# Side-chain edits at a nanobody's interface with nucleoid-associated protein BN778_00822

The starting design was a 122-residue nanobody (VHH) directed at nucleoid-associated protein BN778_00822, from the Terrabacteria group. All structures and binding outcomes described here were predicted, not measured.

Target sequence: MNIQNLMAQAQKMQKEISKKKEEIDNTTFEGVSEWIKVEMNGKKEIEKVKVIFDGIIEEDDKEMLEDMIKIAVNDAVKKIDKEVENKMGAYGSSFNGLF

Starting binder sequence: EVQLVESGGGLVQPGGSLRLSCAASGFTDLNKVMGWFRQAPGQEREFVAWISIKKGFTYYSDSAKGRFTISRDNAKNTVYLQMNSLKPEDTGVYFCAKGRRFDLNAARVDSWGQGTQVTVSS

Predicted complex (target, then binder):
């Protein structure tokens, strides 16, 4: 096995990983609950929050609103994590073989 | 005084359906949630679904989404869990739960029913 070839393959893989990460970082993901829509980029930065519930939110709805926000945010995070696995999961297996 | 009584459990083949009911007595607080947790032998109680009593909003665990539907009949103080496309891993004791909000942690649940057994076996 040629050490020079292994280093070249590792450098190529690192470059491919960096490119795919940049693509994901610049993608907008949407998380949704019955009351809340969140737009989040692949770096998990929230770009927009919108109340999509068309009813009246009353004072005694505070705890439900908090739950609806948590659900929407976690939905966006889950979608990001799924996209990372879809695009970069194969590299994780290759890295386990090298490390 | 406040009691939660489950019914509708049973033995069913994979792919089958069951409808669980939970009747609440003495319950008058509309600012609460009711739902379902389940427990397989040797496991912790795990969240299945919540419904808000006042407005009927719902939340489901990943394992329940798309297969289970929670609903409420306010006139009867009853919550239902329609379980479709049942799998062997759905086997366990299903507990009706009453809580303050959509908590996923069983330790934060206010009240439990006695449980109803669901067995999915080929």
């Amino acid at each position: 096995m040629n050490i020079q070839n292994l280093m070249a393959q590792a450098q190529k893989m690192q470059k491919e990983i960096s490119k795919k990460k940049e693509e994901i970082d610049n993608t907008t993901f949407e998380g949704v609950s019955e009351w809340i829509k969140v737009e989040m980029n692949g770096k998990k930065e929230i770009e927009k929050v919108k109340v999509i519930f068309d009813g009246i939110i009353e004072e005694d709805d505070k705890e439900m609103l908090e739950d609806m926000i948590k659900i929407a945010v976690n939905d966006a995070v889950k979608k990001i994590d799924k996209e990372v696995e879809n695009k970069m999961g194969a590299y994780g297996s290759s890295f386990n073989g090298l490390f | 005084e406040v009691q939660l009584v489950e019914s509708g459990g049973g033995l069913v083949q994979p792919g089958g359906s069951l409808r669980l009911s939970c009747a609440a007595s003495g319950f008058t607080d509309l600012n609460k949630v009711m739902g379902w947790f389940r427990q397989a032998p040797g496991q912790e109680r795990e969240f299945v679904a919540w419904i808000s009593i006042k407005k009927g909003f719902t939340y489901y665990s990943d394992s329940a989404k798309g297969r289970f539907t929670i609903s409420r009949d306010n006139a009867k103080n009853t919550v239902y869990l329609q379980m479709n496309s049942l799998k062997p891993e759905d086997t366990g004791v299903y507990f009706c739960a009453k809580g303050r909000r959509f908590d996923l942690n069983a330790a934060r649940v206010d009240s439990w029913g006695q449980g109803t057994q669901v067995t999915v076996s080929s």

Numbering runs sequentially along each chain and follows no antibody scheme. The binder sat across acidic loops and a helical surface of the target. In CDR2, Lys54 and Lys55 formed salt bridges with the target's cluster of Glu58, Asp60 and Asp61. Binder Phe57 lay against target Glu34, Trp35, Phe53 and Met68, while Thr58 hydrogen-bonded to target Glu34 and Tyr59 rested on target Ile71. Framework Asp62 paired with target Lys78.

In CDR3, Arg100 paired with target Glu63, and Arg101 with target Glu66 and Asp67, close to the like-charged Lys70. Binder Phe102 sat on target Met64 and Asp67 and made a backbone hydrogen bond to the latter.

Each trial was compared with the parent sequence, meaning the best design up to that point.

## Trial 1: Phe102 to Ser

According to the prediction, the Phe102 to Ser variant bound the target worse than the parent sequence. The ring had covered target Met64 and Asp67, and with serine the binder could not be placed reliably. A small polar side chain probably offered the methionine too little hydrophobic surface.

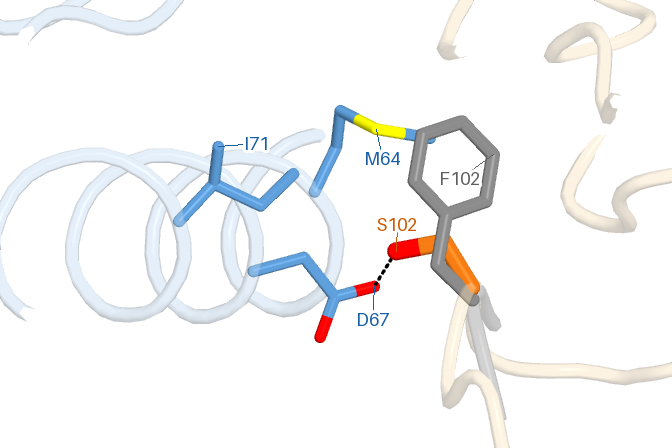
Phe102 to Ser, with the old side chain in gray, the new one in orange, and target Met64, Asp67 and Ile71 in blue. Here and below, any dashes link polar atoms that lie close in one sampled model; some don't hold up in repeat predictions, and the text doesn't count them.

## Trial 2: Phe57 to Tyr and Phe102 to Ile

With Phe57 to Tyr and Phe102 to Ile, predicted affinity increased. Tyr57 stayed against target Trp35 and Phe53, traded Glu34 and Met68 for Asp61 and Met64, and hydrogen-bonded to Asp61, a natural partner for a hydroxyl. Ile102 kept the contact with target Met64 and the backbone bond to Asp67. Neither edit could be credited alone, and both entered the parent sequence.

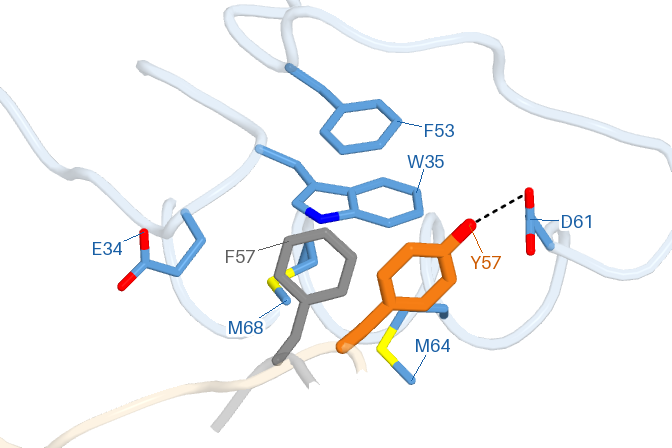
Phe57 to Tyr among target Glu34, Trp35, Phe53, Asp61, Met64 and Met68.

## Trial 3: Tyr57 to Trp

Tyr57 to Trp was predicted to make the binder less potent. The indole kept most of tyrosine's contacts, including the hydrogen bond to target Asp61, but binder Lys65 and Arg100 lost their salt bridges to target Glu34 and Glu63, respectively. The larger ring may have disturbed the fit elsewhere.

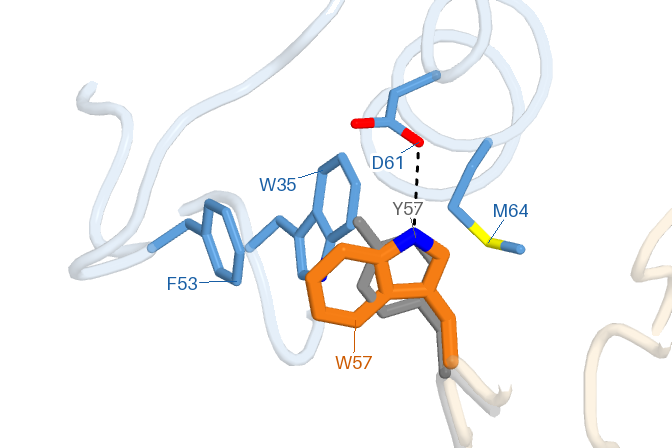
Tyr57 to Trp beside target Trp35, Phe53, Asp61 and Met64.

## Trial 4: Lys55 to His and Ile102 to Met

In the model, the variant with Lys55 to His and Ile102 to Met bound worse than the parent sequence. Lysine's salt bridges to target Glu58, Asp60 and Asp61 gave way to a hydrogen bond to Asp61 and contact with Trp35, and the binder shifted. Met102 still reached target Met64. Losing a positive charge was a plausible cause, though the edits were not separated.

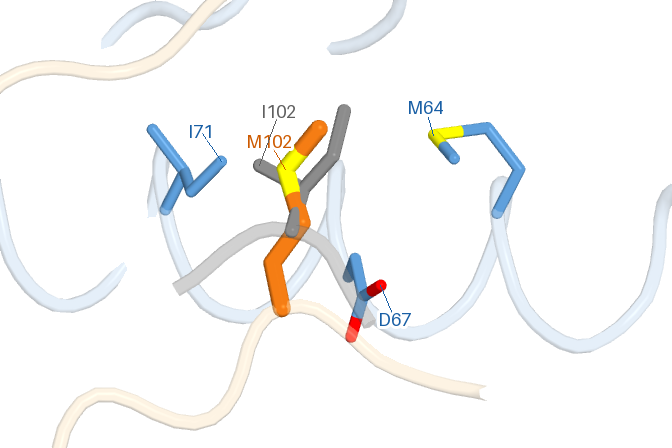
Ile102 to Met with target Met64, Asp67 and Ile71.

## Trial 5: Tyr57 to Phe and Asp103 to Glu

With Tyr57 to Phe and Asp103 to Glu, computed affinity roughly matched that of the parent sequence, which was retained. Phe57 gave up the hydrogen bond to target Asp61 and returned to Glu34 and Met68. Glu103 did not keep aspartate's salt bridge to target Lys70. The binder moved and gained hydrogen bonds through its Lys32, Lys55 and Thr58, which perhaps offset the losses.

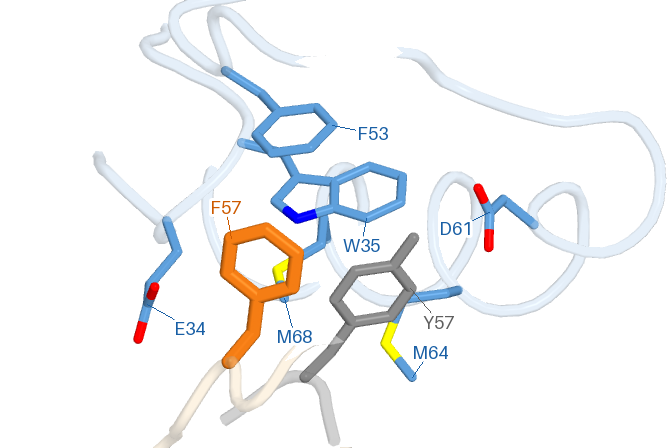
Tyr57 to Phe among target Glu34, Trp35, Phe53, Asp61 and Met68.

## Trial 6: Ile102 to Asn

Ile102 to Asn was predicted to leave the binder far less potent. Isoleucine had rested on target Met64, whereas the variant had no dependable binding mode. Since asparagine is not much smaller, its polarity was the likelier problem.

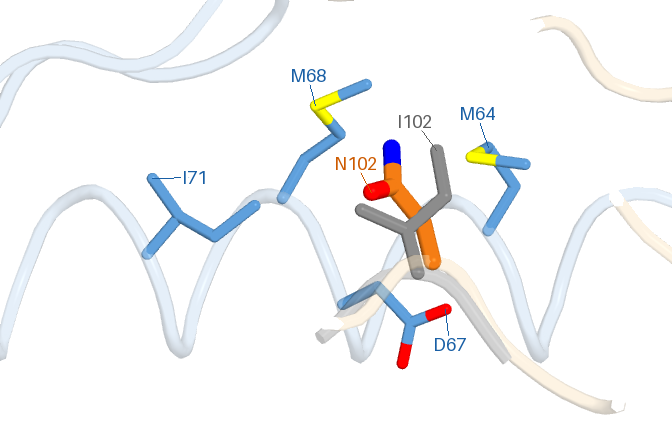
Ile102 to Asn near target Met64, Asp67, Met68 and Ile71.

## Trial 7: Arg101 to Ala

The prediction had the Arg101 to Ala variant binding worse than the parent sequence. Arginine had bridged target Glu66 and Asp67 and hydrogen-bonded to the backbone of Glu63. Alanine only grazed Asp67, presumably lacking both the reach and the charge for this acidic stretch of helix.

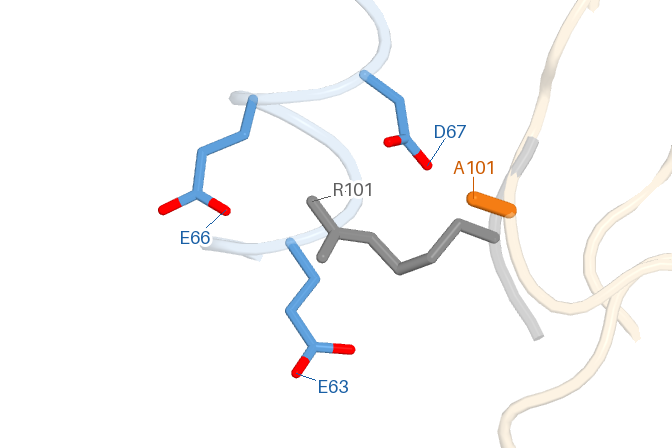
Arg101 to Ala with target Glu63, Glu66 and Asp67.

## Trial 8: Tyr59 to Asn and Arg101 to Lys

With Tyr59 to Asn and Arg101 to Lys, predicted affinity fell sharply. No convincing complex emerged. Asparagine removed a ring that had spanned target Ser33, Glu34, Met68 and Ile71, while lysine kept arginine's charge without its broad hydrogen-bonding group. Either change, or both, could have been responsible.

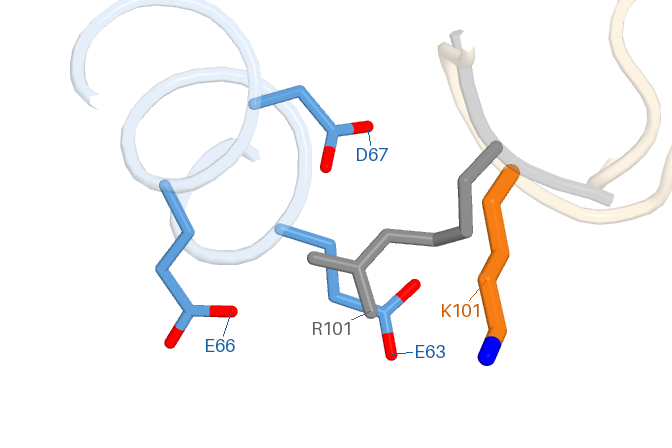
Arg101 to Lys, with the variant laid onto the earlier design's pose, beside target Glu63, Glu66 and Asp67.

## Trial 9: Ile102 to His

Ile102 to His made the binder much less potent in the prediction. Where isoleucine had lain against target Met64, histidine gave no trustworthy placement. A ring alone was apparently not enough, and imidazole was probably too polar for this patch.

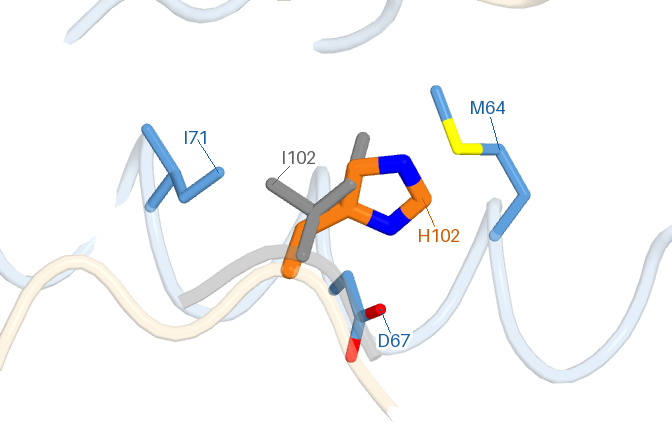
Ile102 to His beside target Met64, Asp67 and Ile71.

## Trial 10: Tyr59 to Trp and Ile102 to Phe

According to the prediction, the variant with Tyr59 to Trp and Ile102 to Phe bound better than the parent sequence. Trp59 kept only target Ile71 among tyrosine's partners, while Phe102 extended beyond target Met64 to lie on Asp67 and Ile71. Binder Asp62 regained its salt bridge to target Lys78, although binder Tyr57 lost its bond to target Asp61. The larger side chains may together have covered the helix's hydrophobic face more fully. Both were carried forward.

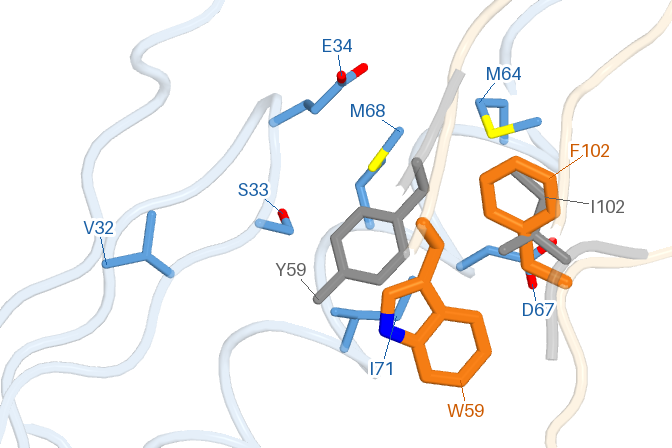
Tyr59 to Trp and Ile102 to Phe with target residues including Glu34, Met64, Asp67, Met68 and Ile71.

## Trial 11: Tyr57 to His and Arg101 to Thr

With Tyr57 to His and Arg101 to Thr, modelled affinity dropped far below that of the parent sequence. The binder's position became uncertain. The pair put a smaller, more polar ring where tyrosine had met target Trp35, Phe53 and Met64, and removed the charge facing target Glu63, Glu66 and Asp67. Their separate costs were unknown.

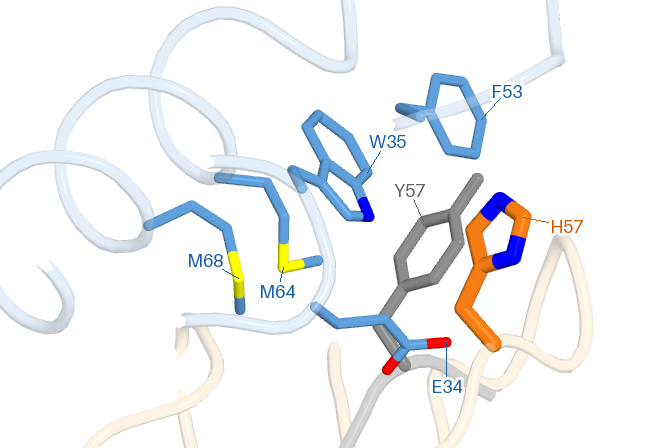
Tyr57 to His among target Glu34, Trp35, Phe53, Met64 and Met68.

## Trial 12: Leu104 to Ser

Leu104 to Ser was predicted to make the binder more potent, and it joined the parent sequence. Neither residue touched the target consistently, but nearby binder Phe102 gained contact with target Met68. CDR3 may have settled differently, though no direct contact explained the gain.

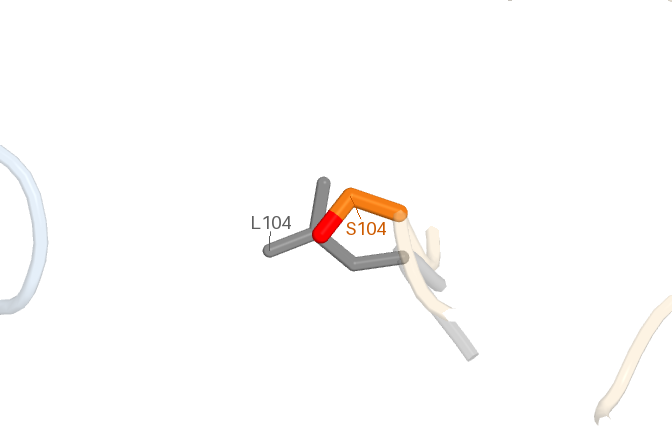
Leu104 to Ser, with no target residue near enough to be drawn.

## Trial 13: Lys55 to Asn

As modelled, the Lys55 to Asn variant bound worse than the parent sequence. Lysine had paired with target Glu58, Asp60 and Asp61, whereas the shorter, neutral asparagine merely brushed Asp61. This single edit supported the idea that the acidic loop favored a positive charge.

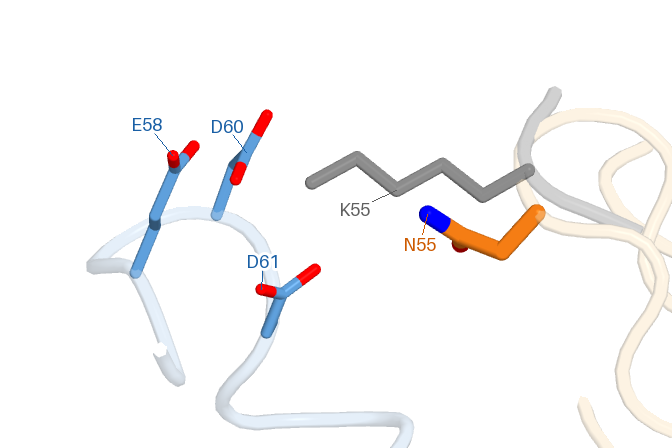
Lys55 to Asn with target Glu58, Asp60 and Asp61.

## Trial 14: Arg101 to Leu and Phe102 to Leu

With Arg101 to Leu and Phe102 to Leu, computed affinity decreased greatly. The variant had no well-defined position on the target. Leu101 could not replace the salt bridges to target Glu63, Glu66 and Asp67, and Leu102 offered less surface than the ring that had spanned target Met64, Met68 and Ile71. Whether Leu102 alone would be tolerated remained open.

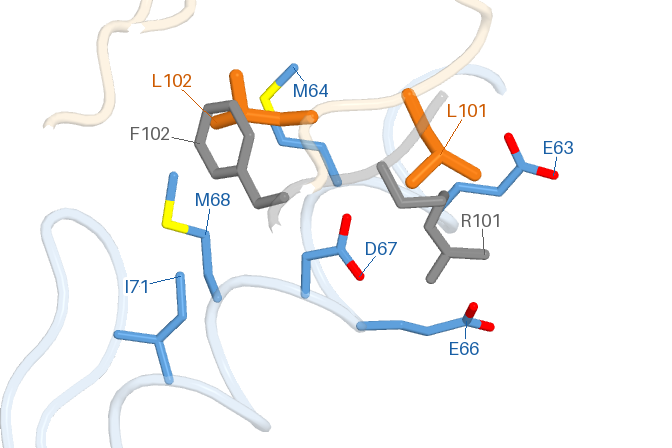
Arg101 to Leu and Phe102 to Leu with target Glu63, Met64, Glu66, Asp67, Met68 and Ile71.

## Trial 15: Thr58 to Asn and Arg101 to Asn

Thr58 to Asn with Arg101 to Asn was predicted to render the binder far less potent. Asn58 preserved the backbone bond to target Glu34. Asn101 still touched and hydrogen-bonded to target Asp67, but arginine's salt bridges were gone. The contacts pointed toward position 101 without excluding a cost at 58.

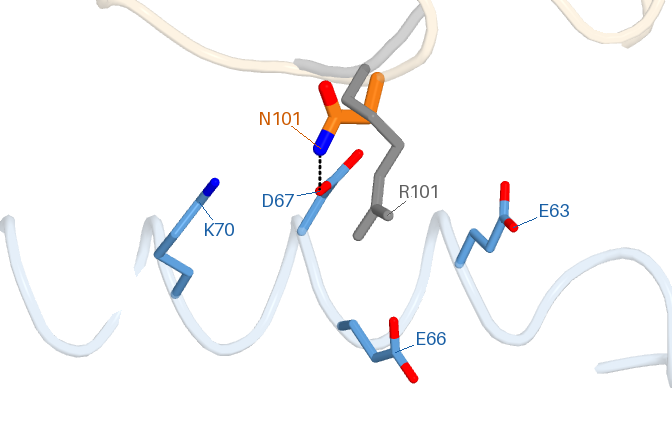
Arg101 to Asn beside target Glu63, Glu66, Asp67 and Lys70.

## Trial 16: Trp59 to Tyr

According to the prediction, the Trp59 to Tyr variant bound worse than the parent sequence. Both rings rested on target Ile71, but with tyrosine, binder Arg101 lost its salt bridge to target Glu63. The reversal isolated a benefit of tryptophan in this background, possibly from its broader hydrophobic face.

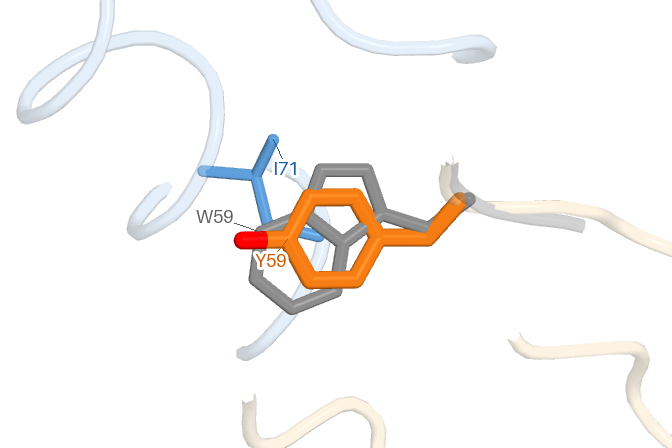
Trp59 to Tyr next to target Ile71.

## Trial 17: Tyr57 to Phe and Arg101 to Ile

With Tyr57 to Phe and Arg101 to Ile, expected affinity fell steeply. No reliable complex was obtained. Phenylalanine had earlier made the same contacts that Tyr57 now made with target Glu34, Trp35, Phe53 and Met68. Suspicion therefore fell mainly on placing nonpolar isoleucine against the target's helical carboxylates.

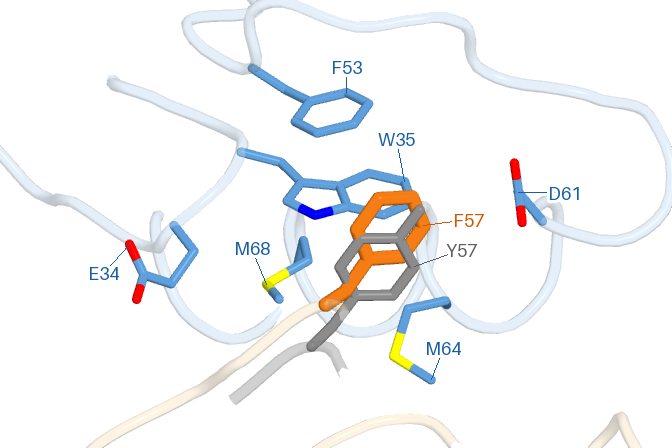
Tyr57 to Phe with target Glu34, Trp35, Phe53, Asp61, Met64 and Met68.

## Trial 18: Arg100 to Lys and Phe102 to Gly

Arg100 to Lys with Phe102 to Gly left the binder much less potent in the model. Its placement was unresolved. Arg100 had made no lasting target contact in the parent sequence, so the likelier cause was stripping away the ring that covered target Met64, Asp67, Met68 and Ile71. Glycine may also have loosened the loop.

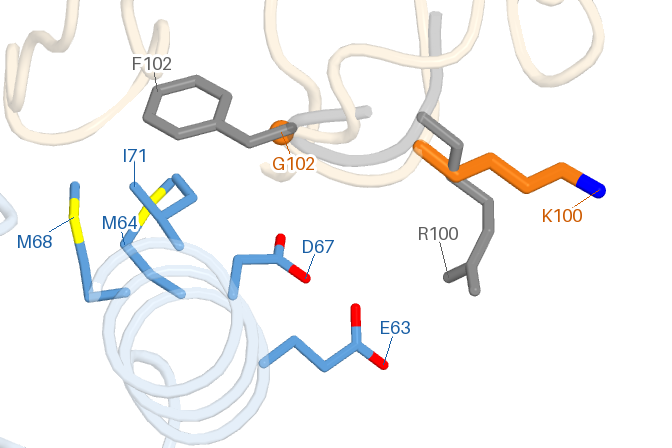
Arg100 to Lys and Phe102 to Gly with target Glu63, Met64, Asp67, Met68 and Ile71.

## Trial 19: Thr58 to Pro and Phe102 to Ile

The variant with Thr58 to Pro and Phe102 to Ile was predicted to bind far worse than the parent sequence. Proline, which constrains the backbone and lacks an amide hydrogen, touched target Glu34 without the former hydrogen bond. Ile102 kept target Met64 and Asp67 but missed Met68 and Ile71, and binder Lys55 lost its bridges to target Glu58 and Asp60. Isoleucine had been tolerated earlier, so proline may have added substantially to the loss.

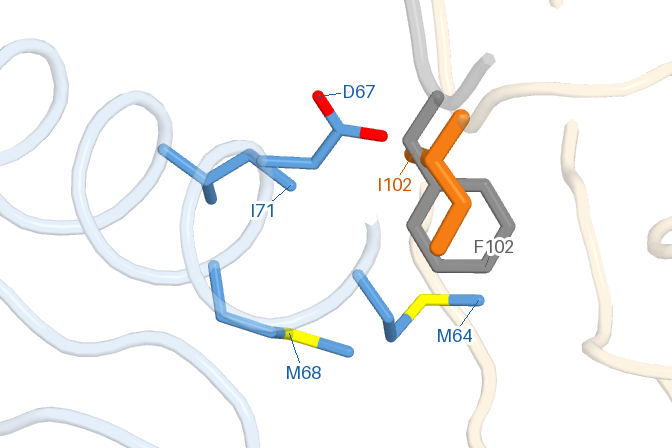
Phe102 to Ile beside target Met64, Asp67, Met68 and Ile71.

## The resulting design and the target's preferences

The best design was the parent sequence established in trial 12. It differed from the start by Phe57 to Tyr, Tyr59 to Trp and Leu104 to Ser, with position 102 back at phenylalanine. It was predicted to bind far better than the starting design, and its interface was modelled with moderate confidence.

Final binder sequence: EVQLVESGGGLVQPGGSLRLSCAASGFTDLNKVMGWFRQAPGQEREFVAWISIKKGYTWYSDSAKGRFTISRDNAKNTVYLQMNSLKPEDTGVYFCAKGRRFDSNAARVDSWGQGTQVTVSS

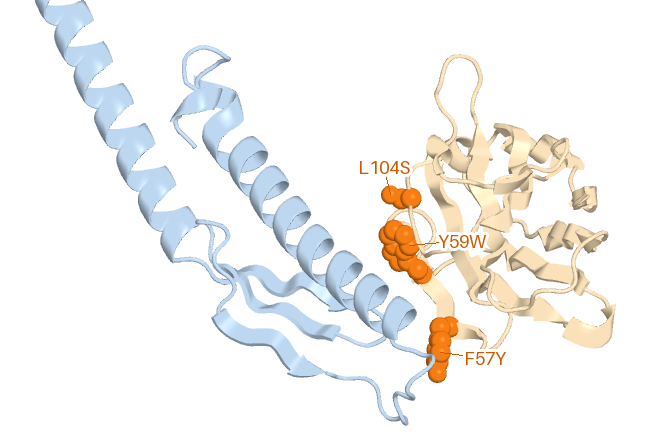
The whole final complex, with the target in pale blue, the binder in pale orange and the side chains that differ from the start as orange spheres.

The predictions favored a binder that laid aromatic rings on the target's hydrophobic surface and met the neighboring acids with positive charges. On the binder, that meant phenylalanine at 102 over target Met64, Met68 and Ile71, tryptophan at 59 on target Ile71, and tyrosine at 57 against target Trp35 and Phe53, although tyrosine's advantage over phenylalanine was never isolated. The favored charges were Lys55, facing target Glu58, Asp60 and Asp61, and Arg101, facing target Glu63, Glu66 and Asp67. Serine was preferred to leucine at 104, apparently indirectly.

The predictions argued against small or polar residues at binder position 102, tryptophan at 57 and loss of the charge at 55. Histidine at 57, proline at 58 and asparagine at 59 were also suspect, though tried only in pairs. Every variant that replaced Arg101, alone or with another edit, was predicted to bind more weakly.